User: The target is the TrbM protein from Pseudomonadaceae, possibly one domain of it: MKLNKLLTSIWLGTLLVASVPAHAKDPCKTVLCMWGKLKGAGTVDNCDSAVSDYFDIIKKKKGKIRWSATADARQDFLDSCPAADSDKTKQINNKFGKLRG

The starting antibody Fv, numbered sequentially along each chain, is: VH: EVQLQESGPSLVKPSQTLSLTCSVTGDSVTNSYWSWIRKFPGNKLEYMGYIRLAGNADYHPSLKSRISITRDTSKNQYYLQLNSVTTEDTATYYCASREDLVWGAGTTVTVSS VL: DIVLTQSPATLSVTPGDSVSLSCRASQSVDDDLHWYQQKSHESPRLLIKYASTLESGIPSRFSGSGSGTDFTLSINSVETEDFGMYFCQQDDDSLETFGGGTKLEIK

Modelled complex:
């Protein structure tokens, strides 16, 4: 009795990535993307997640957003990029650090 | 519980550098933001600046050219340097936790010949 | 710079009186305004944080109200230990500023 080779037609249609890793934050890409946003020039392609990483940093106390603390945390994130010029990260954060995005 | 204590000279001559130390207990100096604030004669308060988590600092614009805030993580201390002082710099100097709103007792510094 | 204007500059009262101290900001600071008491030769003592939240260990006769630009510290039935300087602080902006203070003194 030879088994029919029916297994060859069941493919890939359910290759669900069951364990996609959480998005890893890249502060250097965020600096580049946010600098581009600040200047309104250059290429900002593929910046959606890097920009969201910045604006999703929110500090709350007693259920309310604390914008000075939020700006502090956002500045620290930009400054965690070793290659970043601190004058540029300060300019980015002066413009955007207290915005909802 | 966070506690802060200022130390340094009580008298500094004009044109010299004022150097103060804040000793922090109850938290690591690397785990928070730490401020220097001064109170002038007449009770006016001025926020001088603060040191951030990575050790870089932000300063009041009027002081930016002559102020430095630094830290020593091994001693759990942070420091104020104010260059080229004048009699206008006579004040009580406080260290403070920026996030916890806790202040030291202050140290009075007189700038006089 | 956000200017905080406190009034009155001096308030003379008898123990048992109820009082209100004003702090007004030159622009909105939301509720990022804090109240301190400072007695002579002591560190400032936080009374009220975020406009209306009583700090742990502060007597319930102290209360704070307001948001935006107009803030009030109230002391219900002043006690003898309450005399001293009171000032407000805003930290809505990274350049923090302070009010000029109100001296609460015995009449």
């Amino acid at each position: 009795m030879k088994l029919n080779k029916l297994l060859t037609s069941i493919w890939l249609g359910t290759l669900l990535v069951a364990s996609v890793p959480a998005h890893a934050k890249d502060p250097c890409k965020t600096v580049l993307c946010m600098w581009g946003k600040l200047k309104g020039a250059g290429t900002v392609d593929n910046c959606d997640s890097a920009v969201s990483d910045y604006f999703d940093i929110i500090k709350k106390k007693k259920g309310k957003i604390r914008w000075s603390a939020t700006a502090d945390a956002r500045q620290d994130f930009l400054d965690s990029c070793p290659a970043a010029d601190s004058d540029k990260t300060k300019q980015i954060n002066n413009k955007f650090g207290k915005l909802r995005g | 519980e966070v506690q802060l204590q200022e130390s340094g000279p009580s008298l500094v001559k004009p044109s010299q550098t004022l150097s103060l130390t804040c000793s922090v207990t109850g938290d690591s100096v690397t785990n928070s933001y730490w401020s220097w604030i001064r109170k002038f004669p007449g009770n006016k308060l001025e926020y001088m600046g603060y040191i951030r988590l990575a050790g870089n600092a932000d300063y009041h614009p009027s002081l930016k050219s002559r102020i430095s805030i630094t830290r020593d993580t091994s001693k759990n201390q942070y420091y104020l340097q104010l260059n080229s002082v004048t009699t206008e710099d006579t004040a009580t100097y406080y260290c403070a936790s920026r996030e916890d709103l806790v202040w030291g007792a202050g140290t009075t510094v007189t700038v006089s010949s | 710079d956000i200017v905080l204007t406190q009034s009155p500059a001096t308030l003379s009262v008898t123990p048992g009186d109820s009082v209100s101290l004003s702090c007004r900001a030159s622009q909105s600071v939301d509720d990022d305004l804090h109240w301190y008491q400072q007695k002579s030769h002591e560190s400032p003592r936080l009374l009220i944080k975020y406009a209306s939240t009583l700090e742990s260990g502060i007597p319930s006769r102290f209360s704070g109200s307001g948001s935006g630009t107009d803030f009030t510290l109230s002391i219900n039935s002043v006690e003898t230990e309450d005399f001293g300087m009171y000032f407000c602080q805003q930290d809505d902006d990274s350049l923090e500023t302070f009010g000029g203070g109100t001296k609460l003194e015995i009449k």

Model: Every verdict on binding here, like every structure, comes from prediction rather than measurement.

User: What does light D32A do?

Model: It comes out about level with the start. Alanine gives up a salt bridge to target R66, while light D30 gains one to target K64, which may compensate. The starting design remains the current lead.

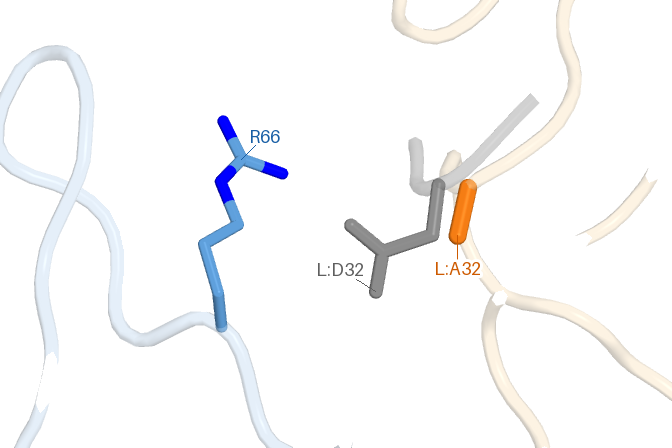
Light D32A beside target R66, with the old side chain gray, the new one orange and the target blue. Only one of the repeated predictions is pictured each time, with dashes for its possible hydrogen bonds; the description keeps to bonds found in a majority of the models.

User: What about light Y50F with light D93I?

Model: This mutant falls far behind in the prediction. In the lead, light Y50 rests against target K61 and R66, and light D93 pairs with target K98. The mutant cannot be placed reliably on the target, and neither mutation can be blamed alone.

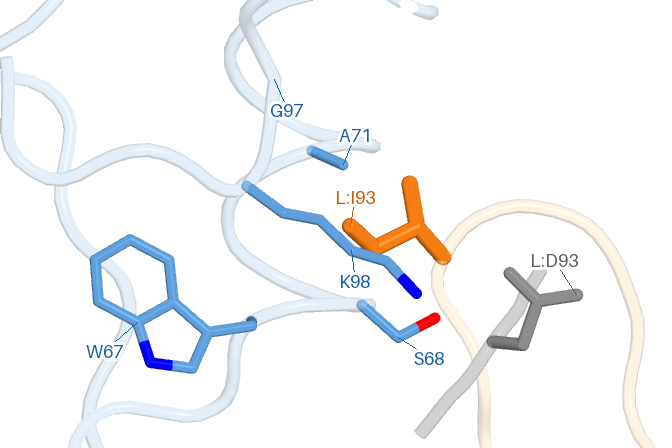
Light D93I, overlaid on the earlier pose, near target W67, S68 and K98.

User: And heavy Y33R with light Y50E?

Model: That pair also lands far behind. It removes the light Y50 ring along with heavy Y33, which lies against target D72 and D76 and hydrogen-bonds to the latter. The new charges look complementary, yet no dependable pose emerges. Perhaps charge cannot replace the fit of one or both rings.

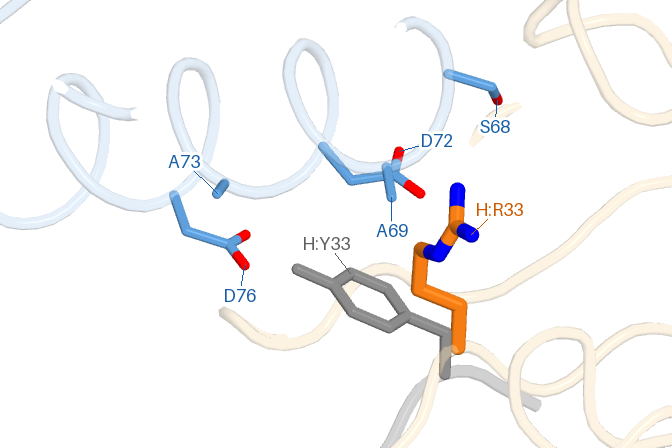
Heavy Y33R, overlaid on the earlier pose, near target D72, A73 and D76.

User: How does light D92Y fare?

Model: It comes out ahead and becomes the current lead. A backbone hydrogen bond to target K98 gives way to glancing contacts with target W67, S68 and K98. Elsewhere, heavy A57 gains a backbone hydrogen bond to target K90, and light D91 loses one to target S68. These exchanges do not clearly explain the gain.

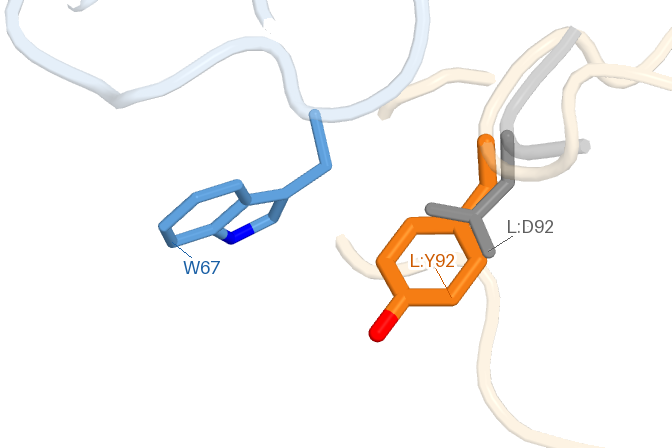
Light D92Y beside target W67.

User: What happens with heavy R98E?

Model: The prediction puts it far behind the lead. Arginine hydrogen-bonds to target S68 and forms a salt bridge with target D72, whereas the mutant has no trustworthy pose. Placing an acid beside that aspartate probably causes repulsion.

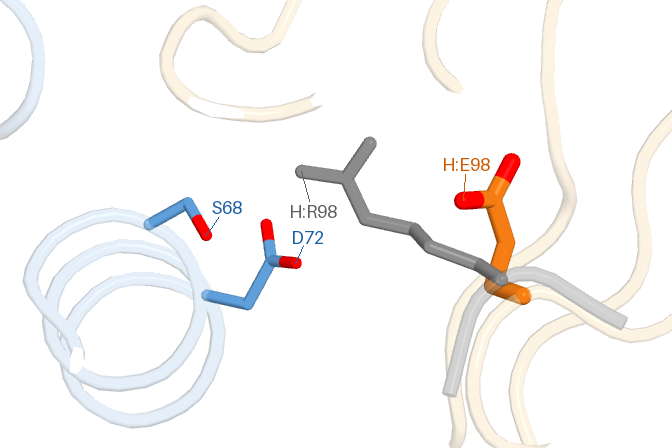
Heavy R98E with target S68 and D72.

User: And next door, heavy E99W?

Model: It trails by a wide margin. The glutamate has no consistent target contact and the mutant's placement is uncertain, so contacts offer no explanation. Tryptophan might crowd the interface or reshape CDR-H3.

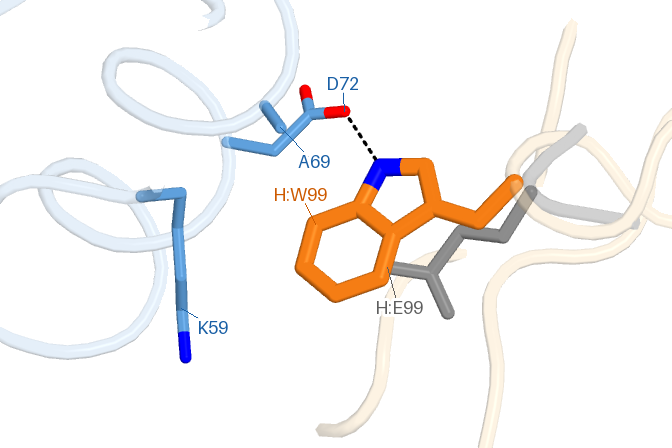
Heavy E99W with target K59, A69 and D72.

User: What do heavy L53K and heavy N56S do together?

Model: They come out far ahead, and both join light D92Y in the current lead. Lysine only grazes target D76, as leucine does, and serine keeps the hydrogen bond to target D79. The pose shifts, however, bringing heavy A54 against target D76 with a backbone hydrogen bond. Heavy R52 trades its salt bridge with target D76 for packing and loses its bond to the target D72 backbone, while heavy D58 loses its bridge to target K90. CDR-H2 may sit more snugly on the acidic helix, but neither mutation earns separate credit.

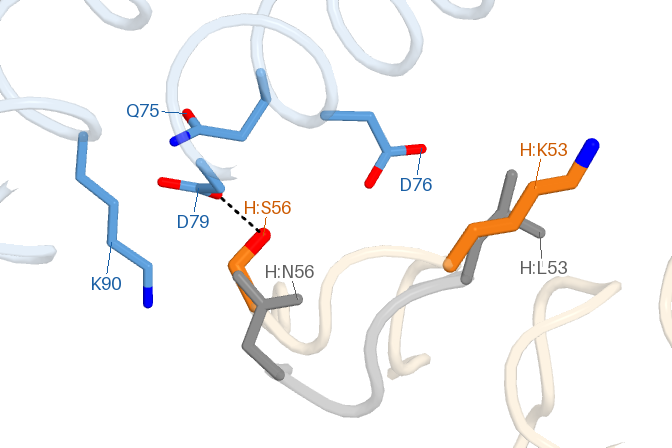
Heavy N56S and L53K with target Q75, D76, D79 and K90.

User: What about heavy S56W?

Model: This one comes out behind. Tryptophan lies against target D79, A84 and S86 without serine's hydrogen bond. The pose moves: heavy R52 reaches target D79, S86 and T89, but it and heavy Y50 stop packing against target D72, and that tyrosine's hydrogen bond goes too. The bulky ring seems to pry the loop away from target D72.

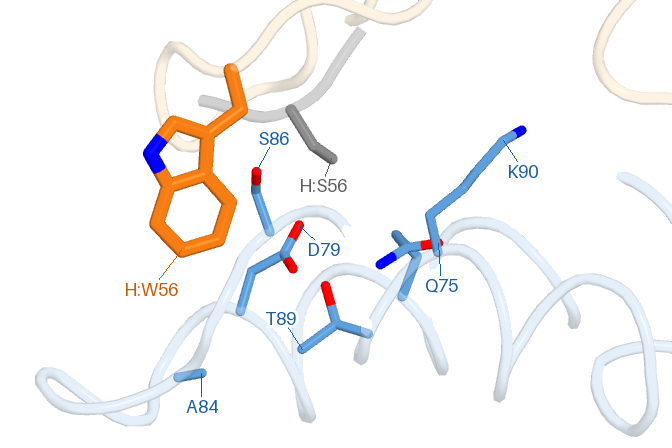
Heavy S56W with target D79, A84 and S86.

User: How about light Y92D with light S94E?

Model: The mutant finishes behind the lead. Light Y92, by now resting on target R66, becomes an aspartate that only brushes target S68. Light S94 exchanges hydrogen bonds to target S68 and D72 for glutamate's salt bridge to target K98. Light D91 and D93 gain bridges too, while light D30 loses its own to target R66. Undoing the earlier favorable mutation plausibly contributes, though the two effects are not separated.

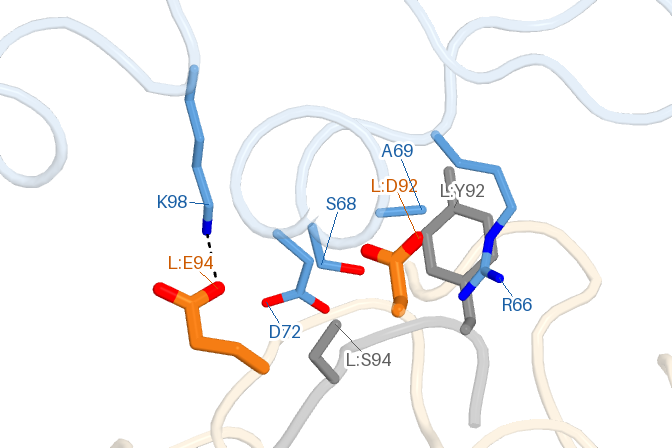
Light S94E and Y92D with target R66, S68, D72 and K98.

User: What does light D32E change?

Model: The prediction is essentially a tie. Both acids form salt bridges with target K61 and R66, and glutamate's extra packing against that arginine brings no evident benefit. The lead keeps aspartate.

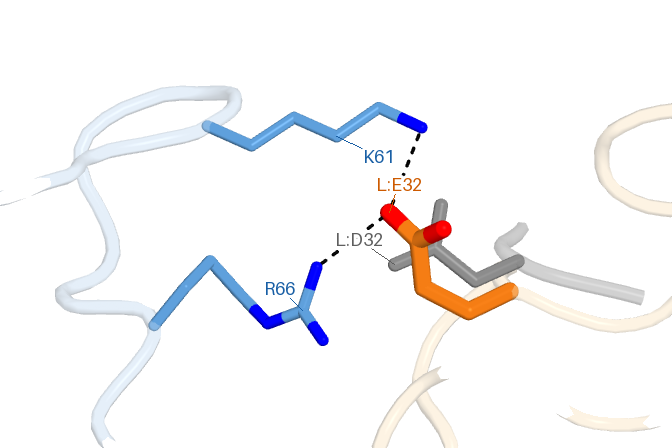
Light D32E with target K61 and R66.

User: And heavy R98Q?

Model: It comes out about even, so arginine stays. Glutamine loses the salt bridge to target D72 and makes no lasting contact in its place. The bridge thus looks dispensable in this lead, suggesting that heavy R98E suffers mainly from its negative charge.

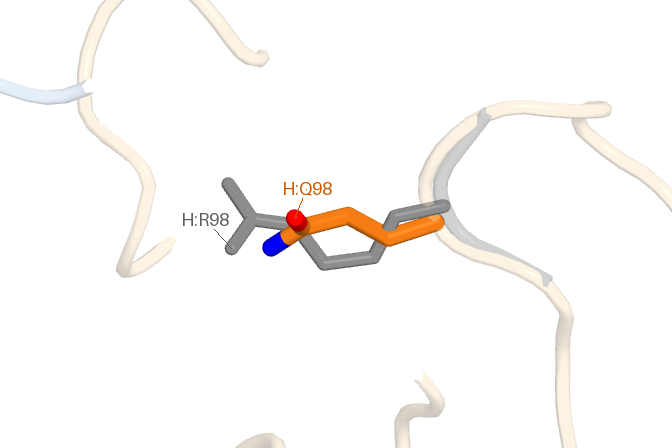
Heavy R98Q, with the old binder overlaid on the new pose and no target residue near enough to draw.

User: How does heavy Y50F do?

Model: It drops behind in the prediction. Phenylalanine still sits against target D72 but lacks the hydroxyl that hydrogen-bonds to it. With packing preserved, that bond is the likely difference.

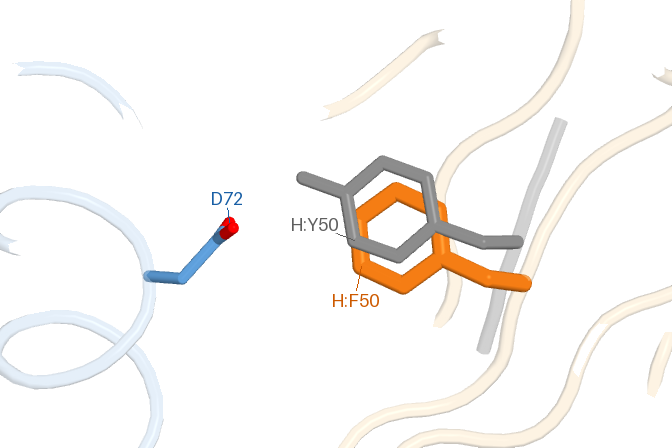
Heavy Y50F beside target D72.

User: What about light D30Y with light D93T?

Model: Together they come out behind. Light D30 forms salt bridges with target K64 and R66, whereas tyrosine merely leans on the lysine. Threonine loses light D93's hydrogen bond to target S68, and light S94 loses its bonds to that serine too. Either set of losses could be responsible.

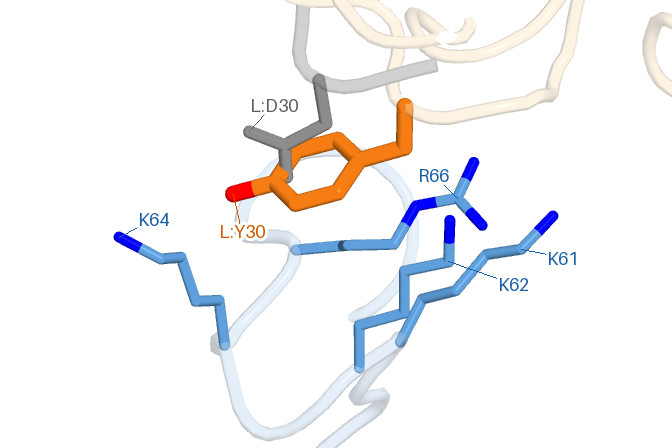
Light D30Y with target K61, K62, K64 and R66.

User: And heavy S56K?

Model: It ends up far behind. Lysine replaces the hydrogen bond to target D79 with packing and a salt bridge, and heavy D58 regains target K90. But heavy R52 gives up its packing and bridge at target D72, pairing with target D76 and D79 instead. As with tryptophan, a larger side chain appears to disturb the hold on target D72, even when its charge suits its neighbor.

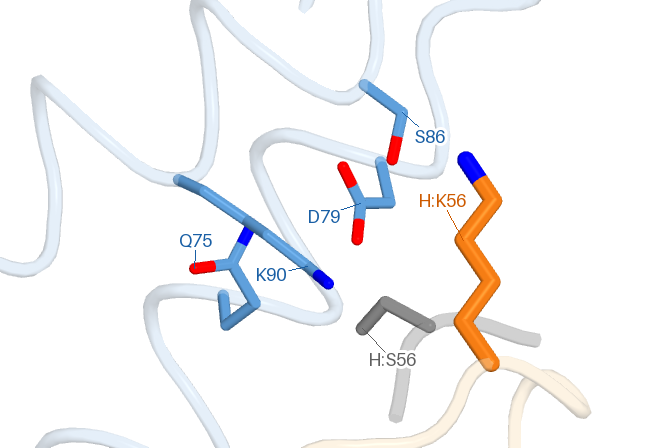
Heavy S56K with target Q75, D79, S86 and K90.

User: What does light S52D do?

Model: It moves ahead in the prediction and becomes the current lead. Serine has no stable target contact, while aspartate forms a salt bridge with target K62, plausibly a better match for this basic loop. Other contacts rearrange: light D31 pairs with target K64, heavy D58 with target K90 and heavy R98 with target S68, while light D30 lets go of target K64 and R66.

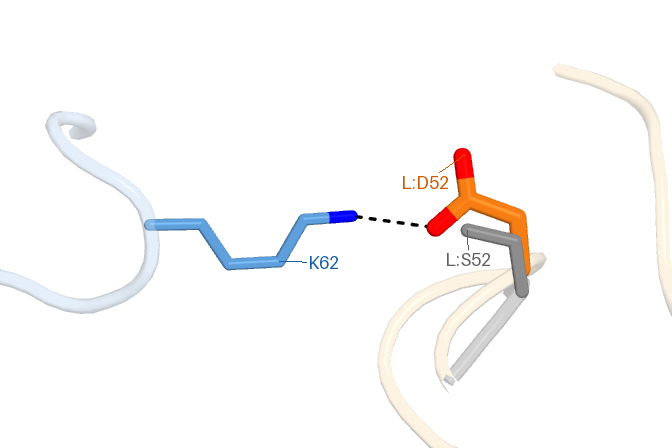
Light S52D beside target K62, with the old binder overlaid on the new pose.

User: Which design is best overall?

Model: The one carrying heavy L53K and N56S with light S52D and D92Y. It comes out far ahead of the start, with a confidently modelled interface: VH: EVQLQESGPSLVKPSQTLSLTCSVTGDSVTNSYWSWIRKFPGNKLEYMGYIRKAGSADYHPSLKSRISITRDTSKNQYYLQLNSVTTEDTATYYCASREDLVWGAGTTVTVSS VL: DIVLTQSPATLSVTPGDSVSLSCRASQSVDDDLHWYQQKSHESPRLLIKYADTLESGIPSRFSGSGSGTDFTLSINSVETEDFGMYFCQQDYDSLETFGGGTKLEIK

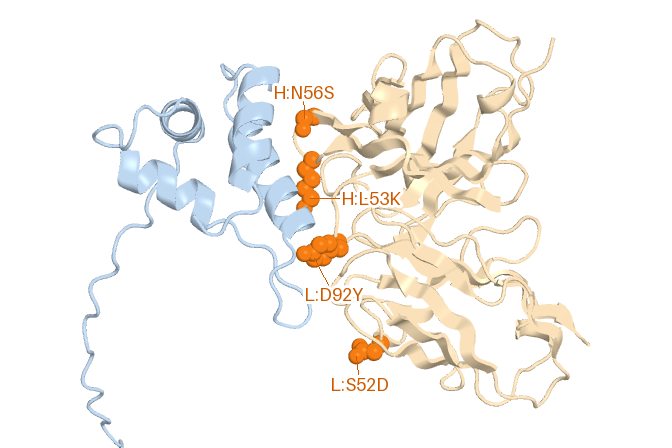
The final complex, with the target pale blue, the binder pale orange and side chains that differ from the start as orange spheres.

User: What does this target want from a binder?

Model: The predictions favor hydrogen-bond donors and close packing along the target's acidic helix. Heavy Y33, Y50 and R52 gather around target D72 and D76, with the clearest evidence for the heavy Y50 hydroxyl. Backbone bonds from heavy K53 and A54 reach target D76, heavy A57 and D58 engage target K90, and a small polar residue at heavy 56 meets target D79.

Facing the target's basic loop from K61 to R66, they favor acids at light 31 and 52 around the light Y50 ring, while light 32 tolerates alanine or glutamate. Tyrosine is preferred to aspartate at light 92, and the acidic light D93 and polar S94 cover target K98 and S68.

The predictions disfavor large side chains at heavy 56, tryptophan at heavy 99 and glutamate at heavy 98, where glutamine is tolerated. Replacing heavy Y33 or light D30, Y50, D93 or S94 looks risky, though that evidence comes only from paired mutations. A new salt bridge seems a poor trade when it pulls heavy R52 away from target D72.